User: The target is an HMA domain-containing protein from Cyanobacteriota.

Target sequence: MTLQLTRDFTIEVIDLNRVEIMTLQFKVPNMACSACGDTITKAIKAIDPVATVQTNSKTKLVEVDTQASEAEILQAITEAGYTVA

Starting nanobody, numbered sequentially along the chain: QVQLQESGGGLVAAGGSLRLSCAASGNVDSISISGWYRQAPGKERELVASITFFGRPNYADSVKGRFTISRDNAKNTVYLAMASLKPEDTAVYYCAAGTLVIIRGGRLPEEDVDYWGQGTQVTVSS

The two are predicted to dock like this:
Amino acid sequence: MTLQLTRDFTIEVIDLNRVEIMTLQFKVPNMACSACGDTITKAIKAIDPVATVQTNSKTKLVEVDTQASEAEILQAITEAGYTVA
Amino acid sequence: QVQLQESGGGLVAAGGSLRLSCAASGNVDSISISGWYRQAPGKERELVASITFFGRPNYADSVKGRFTISRDNAKNTVYLAMASLKPEDTAVYYCAAGTLVIIRGGRLPEEDVDYWGQGTQVTVSS
């Protein structure tokens, strides 16, 4: 998200042209409950505090909208003790 | 295994609307992404739309602005709302589902489809 502050607009949030937001969905087989999903969310937001994270422990799915790279997100998950399989 | 059951196909006048449904049963928790493909007579099967479990859609350019994919996870059902239908939308529409471990940008390539429905005919009369 790029915010442009010029004399010719009052308040406007301009679409991001230099910050890549990616959507990534992956399976985490050892995410057994909602508390695991909360831990995964916290780990991801430690990398990108403005990320959007959704989790579901029944399907083992996590979806992330983030400015961080795929590698950074997957590393954060692994370091928190979870497997992406 | 997963079974996919389509419904909602039929005959509709050009400019009309139709809603397809795809109910999933069996090992439905394994599904990470669902979608719709279509195949007109004499043509290759093509992606129409796909949607992740959490609702991230992806559309073919030919249907953007006219078709809407959605899902109801409580019912394990995916929908394709088709508006402003044209004769070139005439095809057999197939529900598709994938069990991919990693999905980037909500895409479901045909080679990654693990389960297909039987197909439902949509015919748009001029």

The structures, and whether a mutation strengthens, weakens or preserves binding, are computed rather than measured.

Does Ser30→Lys in the binder improve complementarity at the interface with the target?

Expert: No, predicted binding worsens. This CDR1 position makes a backbone hydrogen bond to target Lys27 with either side chain, so lysine adds no contact, while binder Asp29 loses its packing on target Thr59. A positive charge so near Lys27 may be unwelcome. The starting design remains the incumbent.

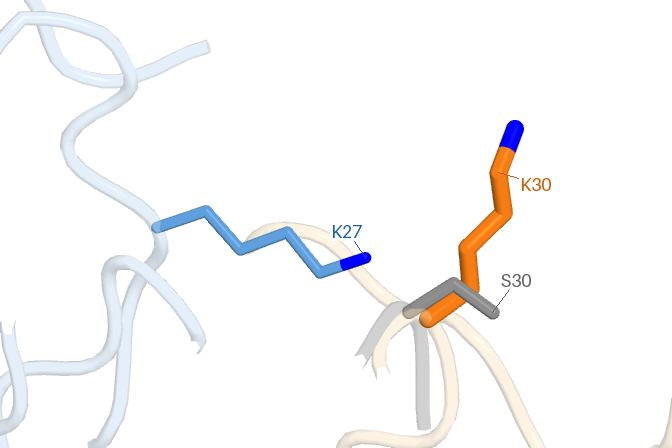
Ser30→Lys beside target Lys27, with the old side chain gray, the new one orange and the target blue. Here and below, any dashes link polar atoms that lie close in one sampled model; the discussion ignores those that don't recur across predictions.

User: What verdict would you give Val101→Glu for binding the target?

Expert: Neutral; predicted binding is flat. In CDR3, glutamate keeps valine's backbone pairing with target Lys27 and its contact with Ala85, although binder Ile102 leaves target Val84. A bond between backbones needs no particular side chain, which may explain the tolerance. Valine stays.

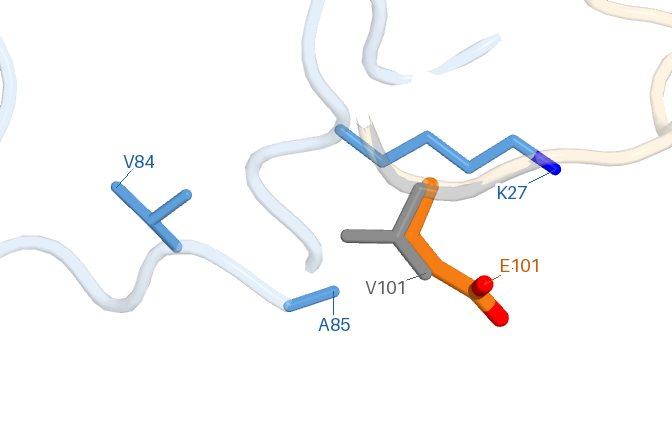
Val101→Glu with target Lys27, Val84 and Ala85.

User: Would the binder bind better or worse after Arg56→Lys + Arg104→Tyr?

Expert: Better, by prediction. In CDR2, Lys56 still rests on target Thr23 but gives up arginine's salt bridges to Glu63 and Asp65. In CDR3, Tyr104 trades a salt bridge with the target's helical Glu70 for a hydrogen bond, and packs against both Glu70 and Leu24. A polar ring may suit that spot better than a flexible charge, though neither mutation is tested alone. This mutant becomes the incumbent.

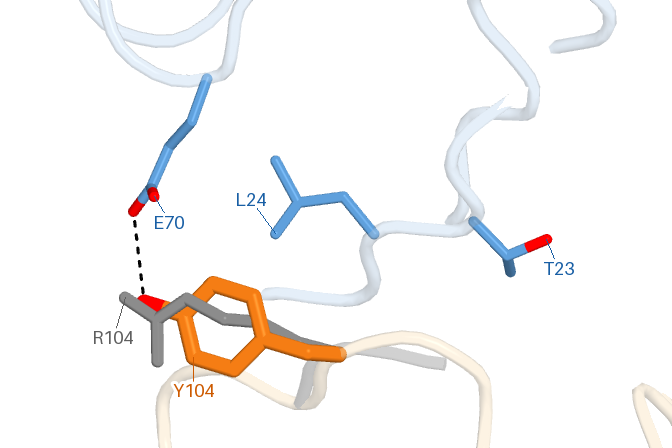
Arg104→Tyr with target Thr23, Leu24 and Glu70.

User: Does Lys56→Tyr improve the fit to the target?

Expert: No, predicted binding is about the same. Tyrosine lies against target Thr23 as lysine does, and binder Thr52 picks up contact with target Gln25. The position seems able to accept quite different side chains. The incumbent keeps Lys56.

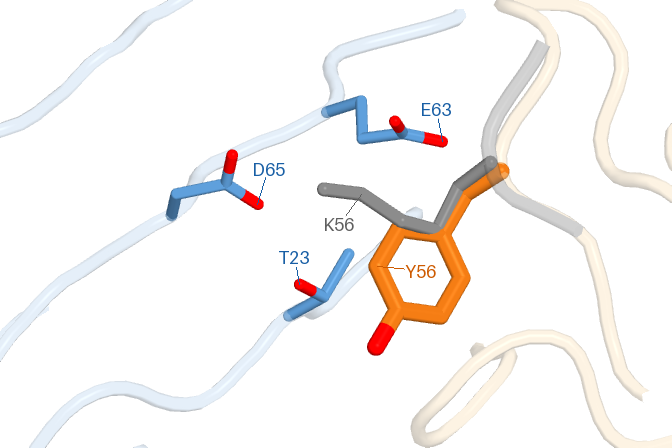
Lys56→Tyr with target Thr23, Glu63 and Asp65.

User: How would you judge Thr52→Ser + Tyr104→His + Gly105→Asn?

Expert: Favourable; predicted binding goes up. Ser52 in CDR2 preserves the hydrogen bond to target Glu63, and His104 reproduces tyrosine's contacts with target Leu24 and Glu70. Asn105 in CDR3 keeps the backbone pairing with target Thr23 and adds a side-chain hydrogen bond to that residue's backbone, which glycine cannot offer.

Elsewhere, binder Phe54 gains packing and a backbone hydrogen bond with target Gln25, and binder Val101 reaches target Val84. The asparagine bond is a plausible contributor, but the credit belongs to the set. All three mutations carry forward.

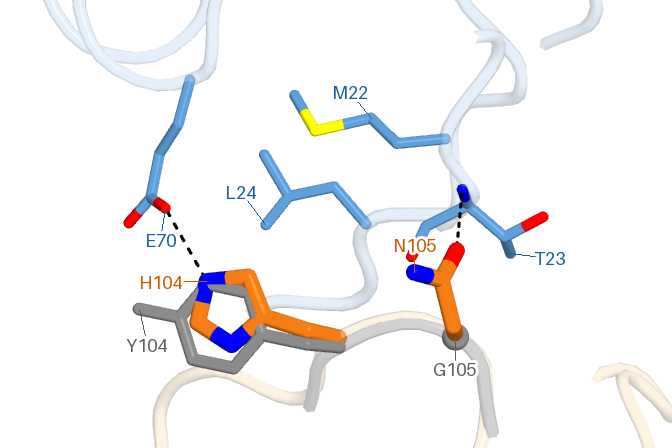
Tyr104→His + Gly105→Asn with target Met22, Thr23, Leu24 and Glu70.

User: Would binding be better or worse after Lys56→Arg + Ile102→Gly?

Expert: Far worse, in the prediction. Arg56 adds a hydrogen bond to target Thr23 and a salt bridge to Asp65. In CDR3, Gly102 exchanges isoleucine's packing on target Val84 for backbone pairing with Gln25, while binder Phe53 and Phe54 lose their backbone bonds to that glutamine. The disturbance around Gln25 may outweigh the new polar contacts. The incumbent stands.

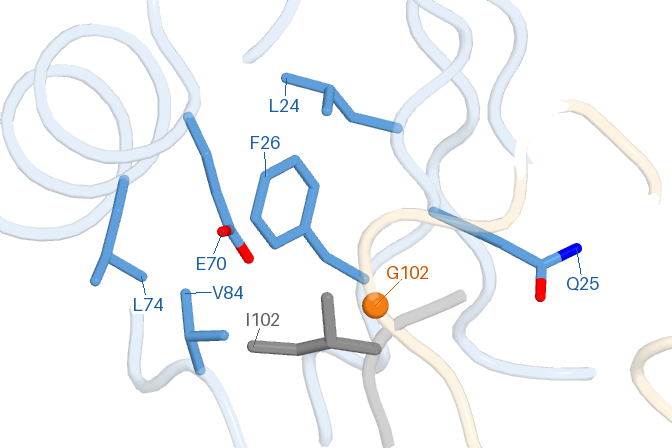
Ile102→Gly with target residues including Gln25, Phe26 and Val84.

User: Does Ser32→Phe + Phe54→Trp make the interface more complementary?

Expert: No, predicted binding falls sharply. In CDR1, Phe32 touches target Lys27 and Leu61 but lacks serine's backbone bond to Gln25. Trp54 keeps much of phenylalanine's footing on the target's strands, yet loses Gln25 and Thr55. Binder Ser30 also loses its bond to target Lys27. Both replacements are bulkier, so crowding is a reasonable guess. Neither is kept.

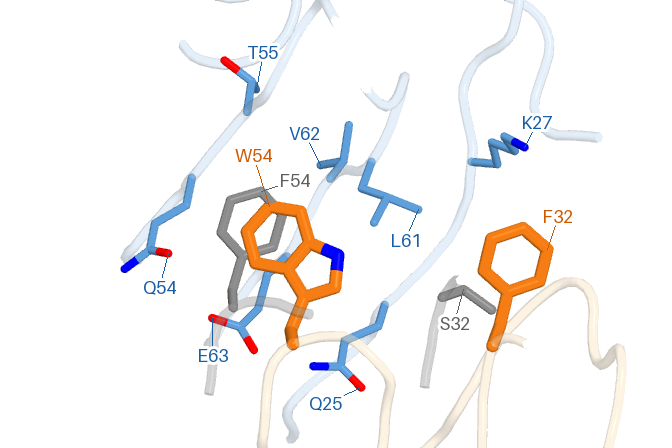
Ser32→Phe + Phe54→Trp with target residues including Gln25, Lys27, Thr55 and Leu61.

User: What is your verdict on Phe54→Tyr + Leu100→Val?

Expert: Strongly unfavourable; computed binding drops a long way. Tyr54 adds hydrogen bonds to the backbone of target Asn56 and Leu61, but neither it nor binder Phe53 now packs on Asn56. CDR1 also loses contact with target Lys58 and Leu61. Position 100 in CDR3 only grazes target Lys27 before and after. Accommodating the hydroxyl may cost useful packing, though valine could also alter its own loop. The incumbent is unchanged.

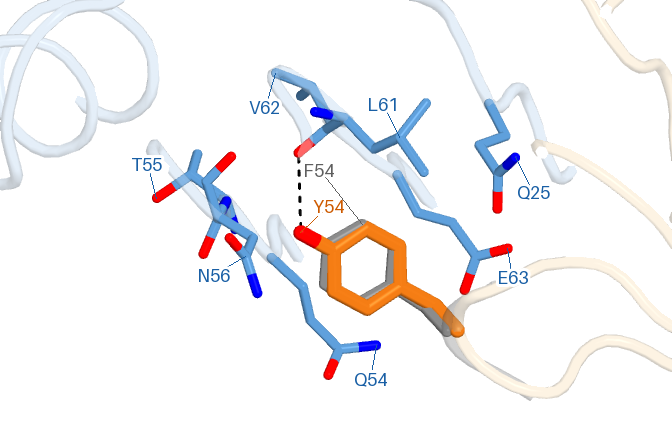
Phe54→Tyr with target residues including Gln25, Asn56 and Leu61.

User: Would the binder do better or worse with Val101→Tyr + Ile102→Gly?

Expert: Much worse, according to the model. Tyr101 lies against target Gln25 and Lys27, giving up valine's backbone pairing with Lys27 and its packing on Val84 and Ala85. Gly102 again swaps target Val84 for a backbone bond to Gln25, and binder Ser30, Phe53 and Phe54 lose their backbone bonds to the target. CDR3 appears to shift along the target strand. Both mutations are dropped.

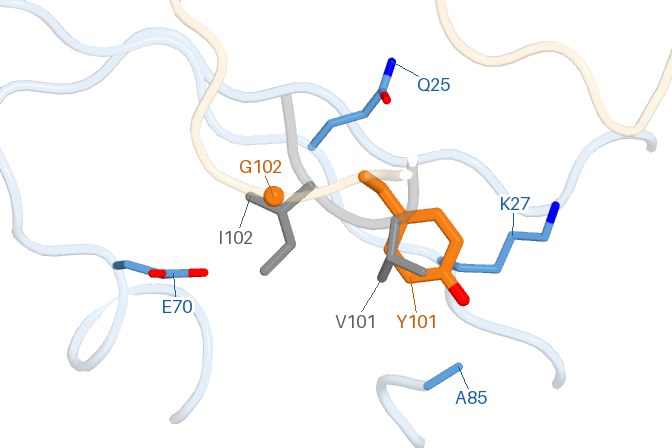
Val101→Tyr + Ile102→Gly with target Gln25, Lys27, Glu70 and Ala85, the old binder laid onto the new pose.

User: Does Asp29→Asn + Ser32→Lys + Val101→Ala improve complementarity?

Expert: No, predicted binding is far worse. In the incumbent, Asp29 touches the target's Lys58 and Thr59 loop, Ser32 meets target Gln25 and Leu61, and Val101 covers target Val84 and Ala85. The mutant cannot be placed reliably on the target, so there are no new contacts to explain the loss. The incumbent holds.

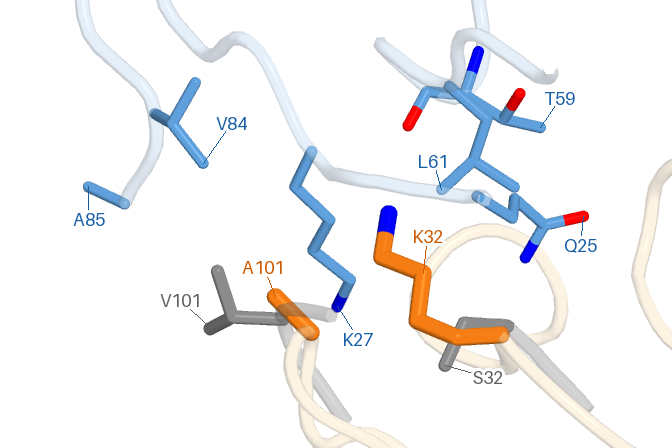
Ser32→Lys + Val101→Ala laid onto the earlier design's pose, with target residues including Gln25, Leu61 and Val84.

User: What verdict would you give Ser30→Glu + Phe53→Ser + Val101→Trp?

Expert: Unfavourable; expected binding goes down steeply. Glu30 and Trp101 keep their backbone bonds to target Lys27, but binder positions 101 and 102 both lose target Val84. In CDR2, Ser53 keeps the backbone bond to target Gln25 while forfeiting the ring's packing on Asn56, Thr59 and Leu61. Lost nonpolar contact is a likely cause, though no single mutation can be blamed. None carries forward.

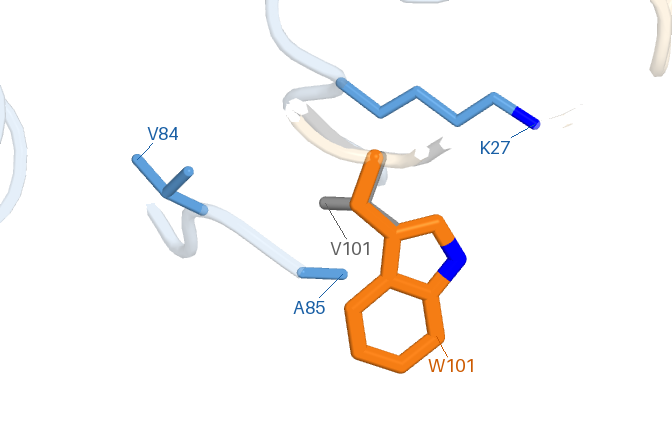
Val101→Trp with target Lys27, Val84 and Ala85.

User: Would the binder bind better or worse after Ile103→Val?

Expert: Better, by prediction. This CDR3 residue keeps its backbone pairing with target Gln25, while the shorter side chain stops packing against it. Valine retains the branched shape that favours an extended strand and may fit more easily, but the contacts do not explain the gain. This mutant is the new incumbent.

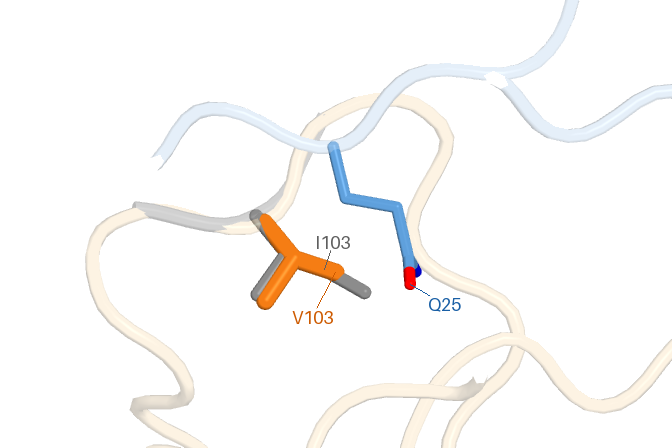
Ile103→Val with target Gln25.

User: Does Ile102→Gly on its own improve the interface?

Expert: No, modelled binding worsens greatly. Packing on target Val84 gives way to backbone pairing with Gln25. Binder Val101 and Val103 gain contacts along the target strand from Leu24 to Phe26, but binder Phe53 and Phe54 lose their backbone bonds to Gln25. This mutation is therefore enough to cause a large predicted loss, probably because removing a hydrophobic anchor lets CDR3 settle differently at CDR2's expense. Ile102 stays.

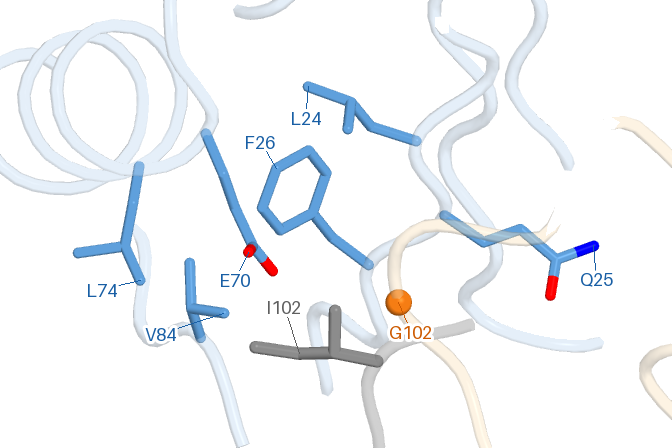
Ile102→Gly with target residues including Leu24, Gln25, Phe26 and Val84.

User: How would you rate Ser52→His + Leu100→Gln?

Expert: Very unfavourable; predicted binding is much lower. The incumbent's small Ser52 hydrogen-bonds to target Glu63, whereas its Leu100 hardly reaches target Lys27. Histidine might be too large there, but the mutant has no trustworthy modelled arrangement to support that idea. Neither mutation is adopted.

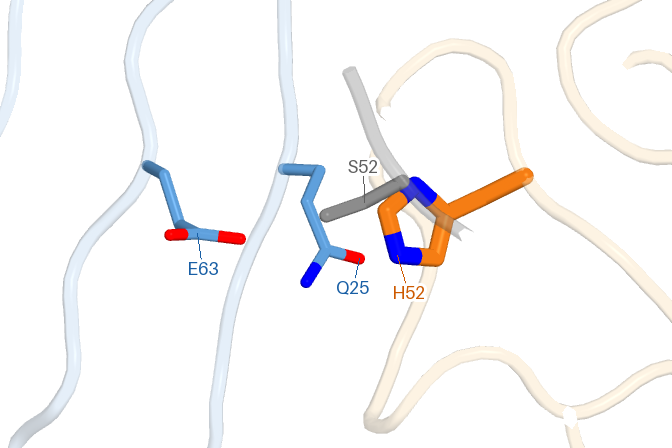
Ser52→His with target Gln25 and Glu63.

User: Is binding better or worse with Phe54→His + Ile102→Gln + Asn105→Ile?

Expert: Far worse, as computed. Polar groups replace Phe54, which spreads across the target's strands, and Ile102, which meets target Val84. Isoleucine also cannot make Asn105's side-chain bond to target Thr23. Any of these could matter, but the mutant's placement is too uncertain to tell. The incumbent remains.

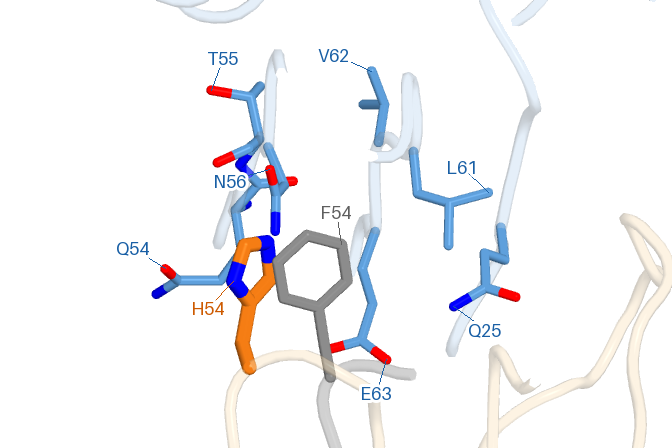
Phe54→His with target residues including Gln25, Gln54, Leu61 and Glu63.

User: Does Phe53→His + Phe54→Ser + His104→Ser give a closer fit?

Expert: No, binding is predicted to be much weaker. The mutant removes both phenyl rings from the patch around target Asn56 and Leu61, along with the histidine that meets target Glu70. Reduced packing is a plausible reason, though no dependable structure of the complex emerges. The incumbent is retained.

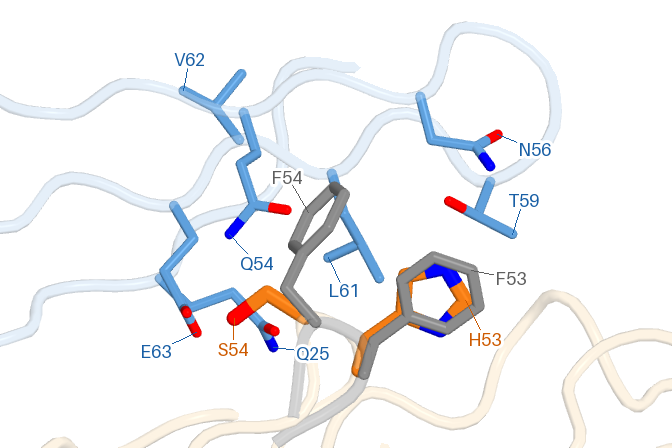
Phe53→His + Phe54→Ser laid onto the earlier design's pose, with target residues including Asn56, Thr59 and Leu61.

User: What is your verdict on Asp29→Gly + Ser52→Arg + Val101→Thr?

Expert: Unfavourable; predicted binding falls heavily. In the incumbent, these positions meet target Lys58, Glu63 and the Val84 region, respectively. Arginine could in principle pair with Glu63 but needs far more room than serine, and threonine brings a hydroxyl to a nonpolar contact. With the mutant's position on the target unresolved, these remain guesses. Nothing carries forward.

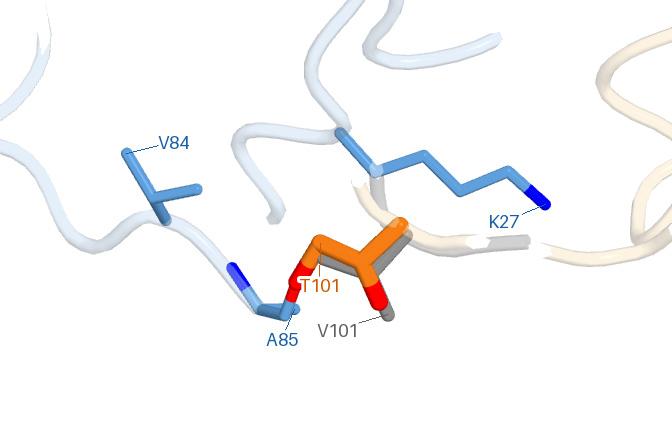
Val101→Thr with target Lys27, Val84 and Ala85.

User: Would Ile102→Gly + Asn105→Gly leave binding better or worse?

Expert: Much worse, the prediction says. Gly102 again leaves target Val84 and pairs with Gln25, as binder Phe53 and Phe54 lose their bonds there. Gly105 loses asparagine's hydrogen bonds and only brushes target Thr23. A new salt bridge from binder Lys56 to target Asp65 apparently cannot compensate. The incumbent stays.

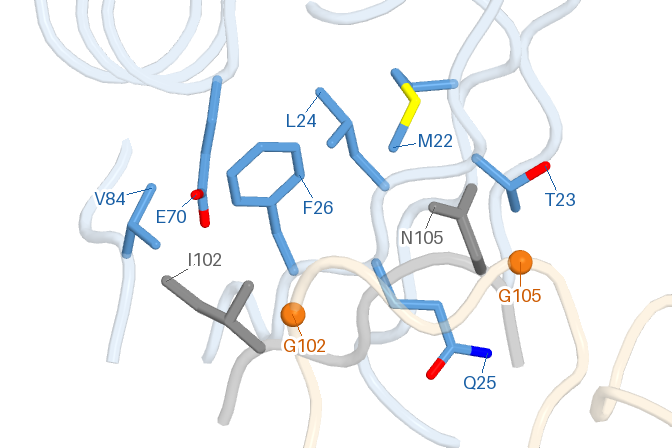
Ile102→Gly + Asn105→Gly with target residues including Thr23, Gln25 and Val84.

User: Does Asp29→Ile + Phe54→Tyr improve complementarity with the target?

Expert: No, predicted binding worsens. Ile29 touches target Thr59 in place of Lys58. Tyr54 again bonds to the backbone of target Asn56 and Leu61, while it and binder Phe53 stop packing on Asn56. Both tyrosine mutants share this exchange, suggesting a poor trade, although neither isolates it. The incumbent is kept.

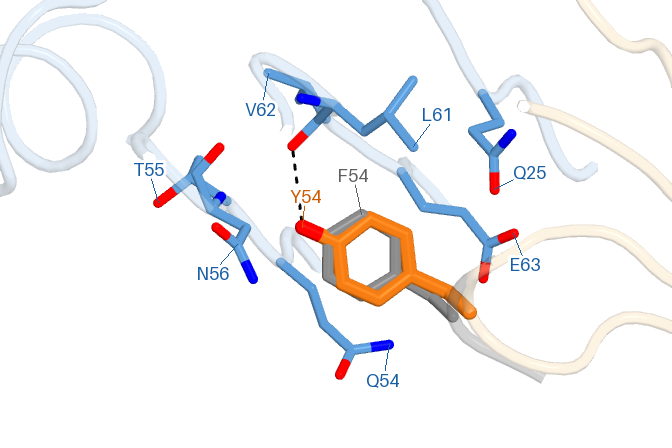
Phe54→Tyr with target residues including Thr55, Asn56, Leu61 and Val62.

User: Which design comes out best, and what does this target want from a binder?

Expert: The best carries Thr52→Ser + Arg56→Lys + Ile103→Val + Arg104→His + Gly105→Asn. It is predicted to bind far better than the start, with a confidently modelled interface.

Final sequence: QVQLQESGGGLVAAGGSLRLSCAASGNVDSISISGWYRQAPGKERELVASISFFGKPNYADSVKGRFTISRDNAKNTVYLAMASLKPEDTAVYYCAAGTLVIVHNGRLPEEDVDYWGQGTQVTVSS

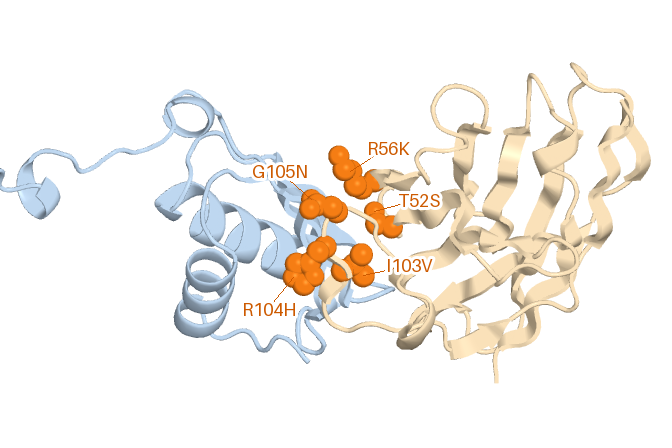
The final complex, with the target pale blue, the binder pale orange and side chains that differ from the start as orange spheres.

The predictions favour a CDR3 that runs alongside the target's strand, with binder Val101, Val103 and Asn105 pairing backbone to backbone with target Lys27, Gln25 and Thr23. Position 102 is best left as a hydrophobic isoleucine against target Val84, and position 103 prefers valine to isoleucine. A hydrogen-bonding ring at 104, facing target Glu70, and asparagine at 105 both belong to improved combinations.

In CDR2, the predictions favour phenylalanines at 53 and 54 over the patch around target Asn56 and Leu61, with a small hydroxyl side chain at 52 for target Glu63. In CDR1, serines at 30 and 32 supply backbone bonds to target Lys27 and Gln25. There is some latitude at binder position 56, which accepts lysine or tyrosine, and at 101, which tolerates glutamate.

The clearest things to avoid in the binder are glycine at 102 and, less severely, lysine at 30. Combined mutations also argue against bulk at 32, 52 or 101 and against replacing either phenylalanine. Extra salt bridges or hydrogen bonds do not rescue predicted binding when the packing and the backbone bonds around target Gln25 are disturbed.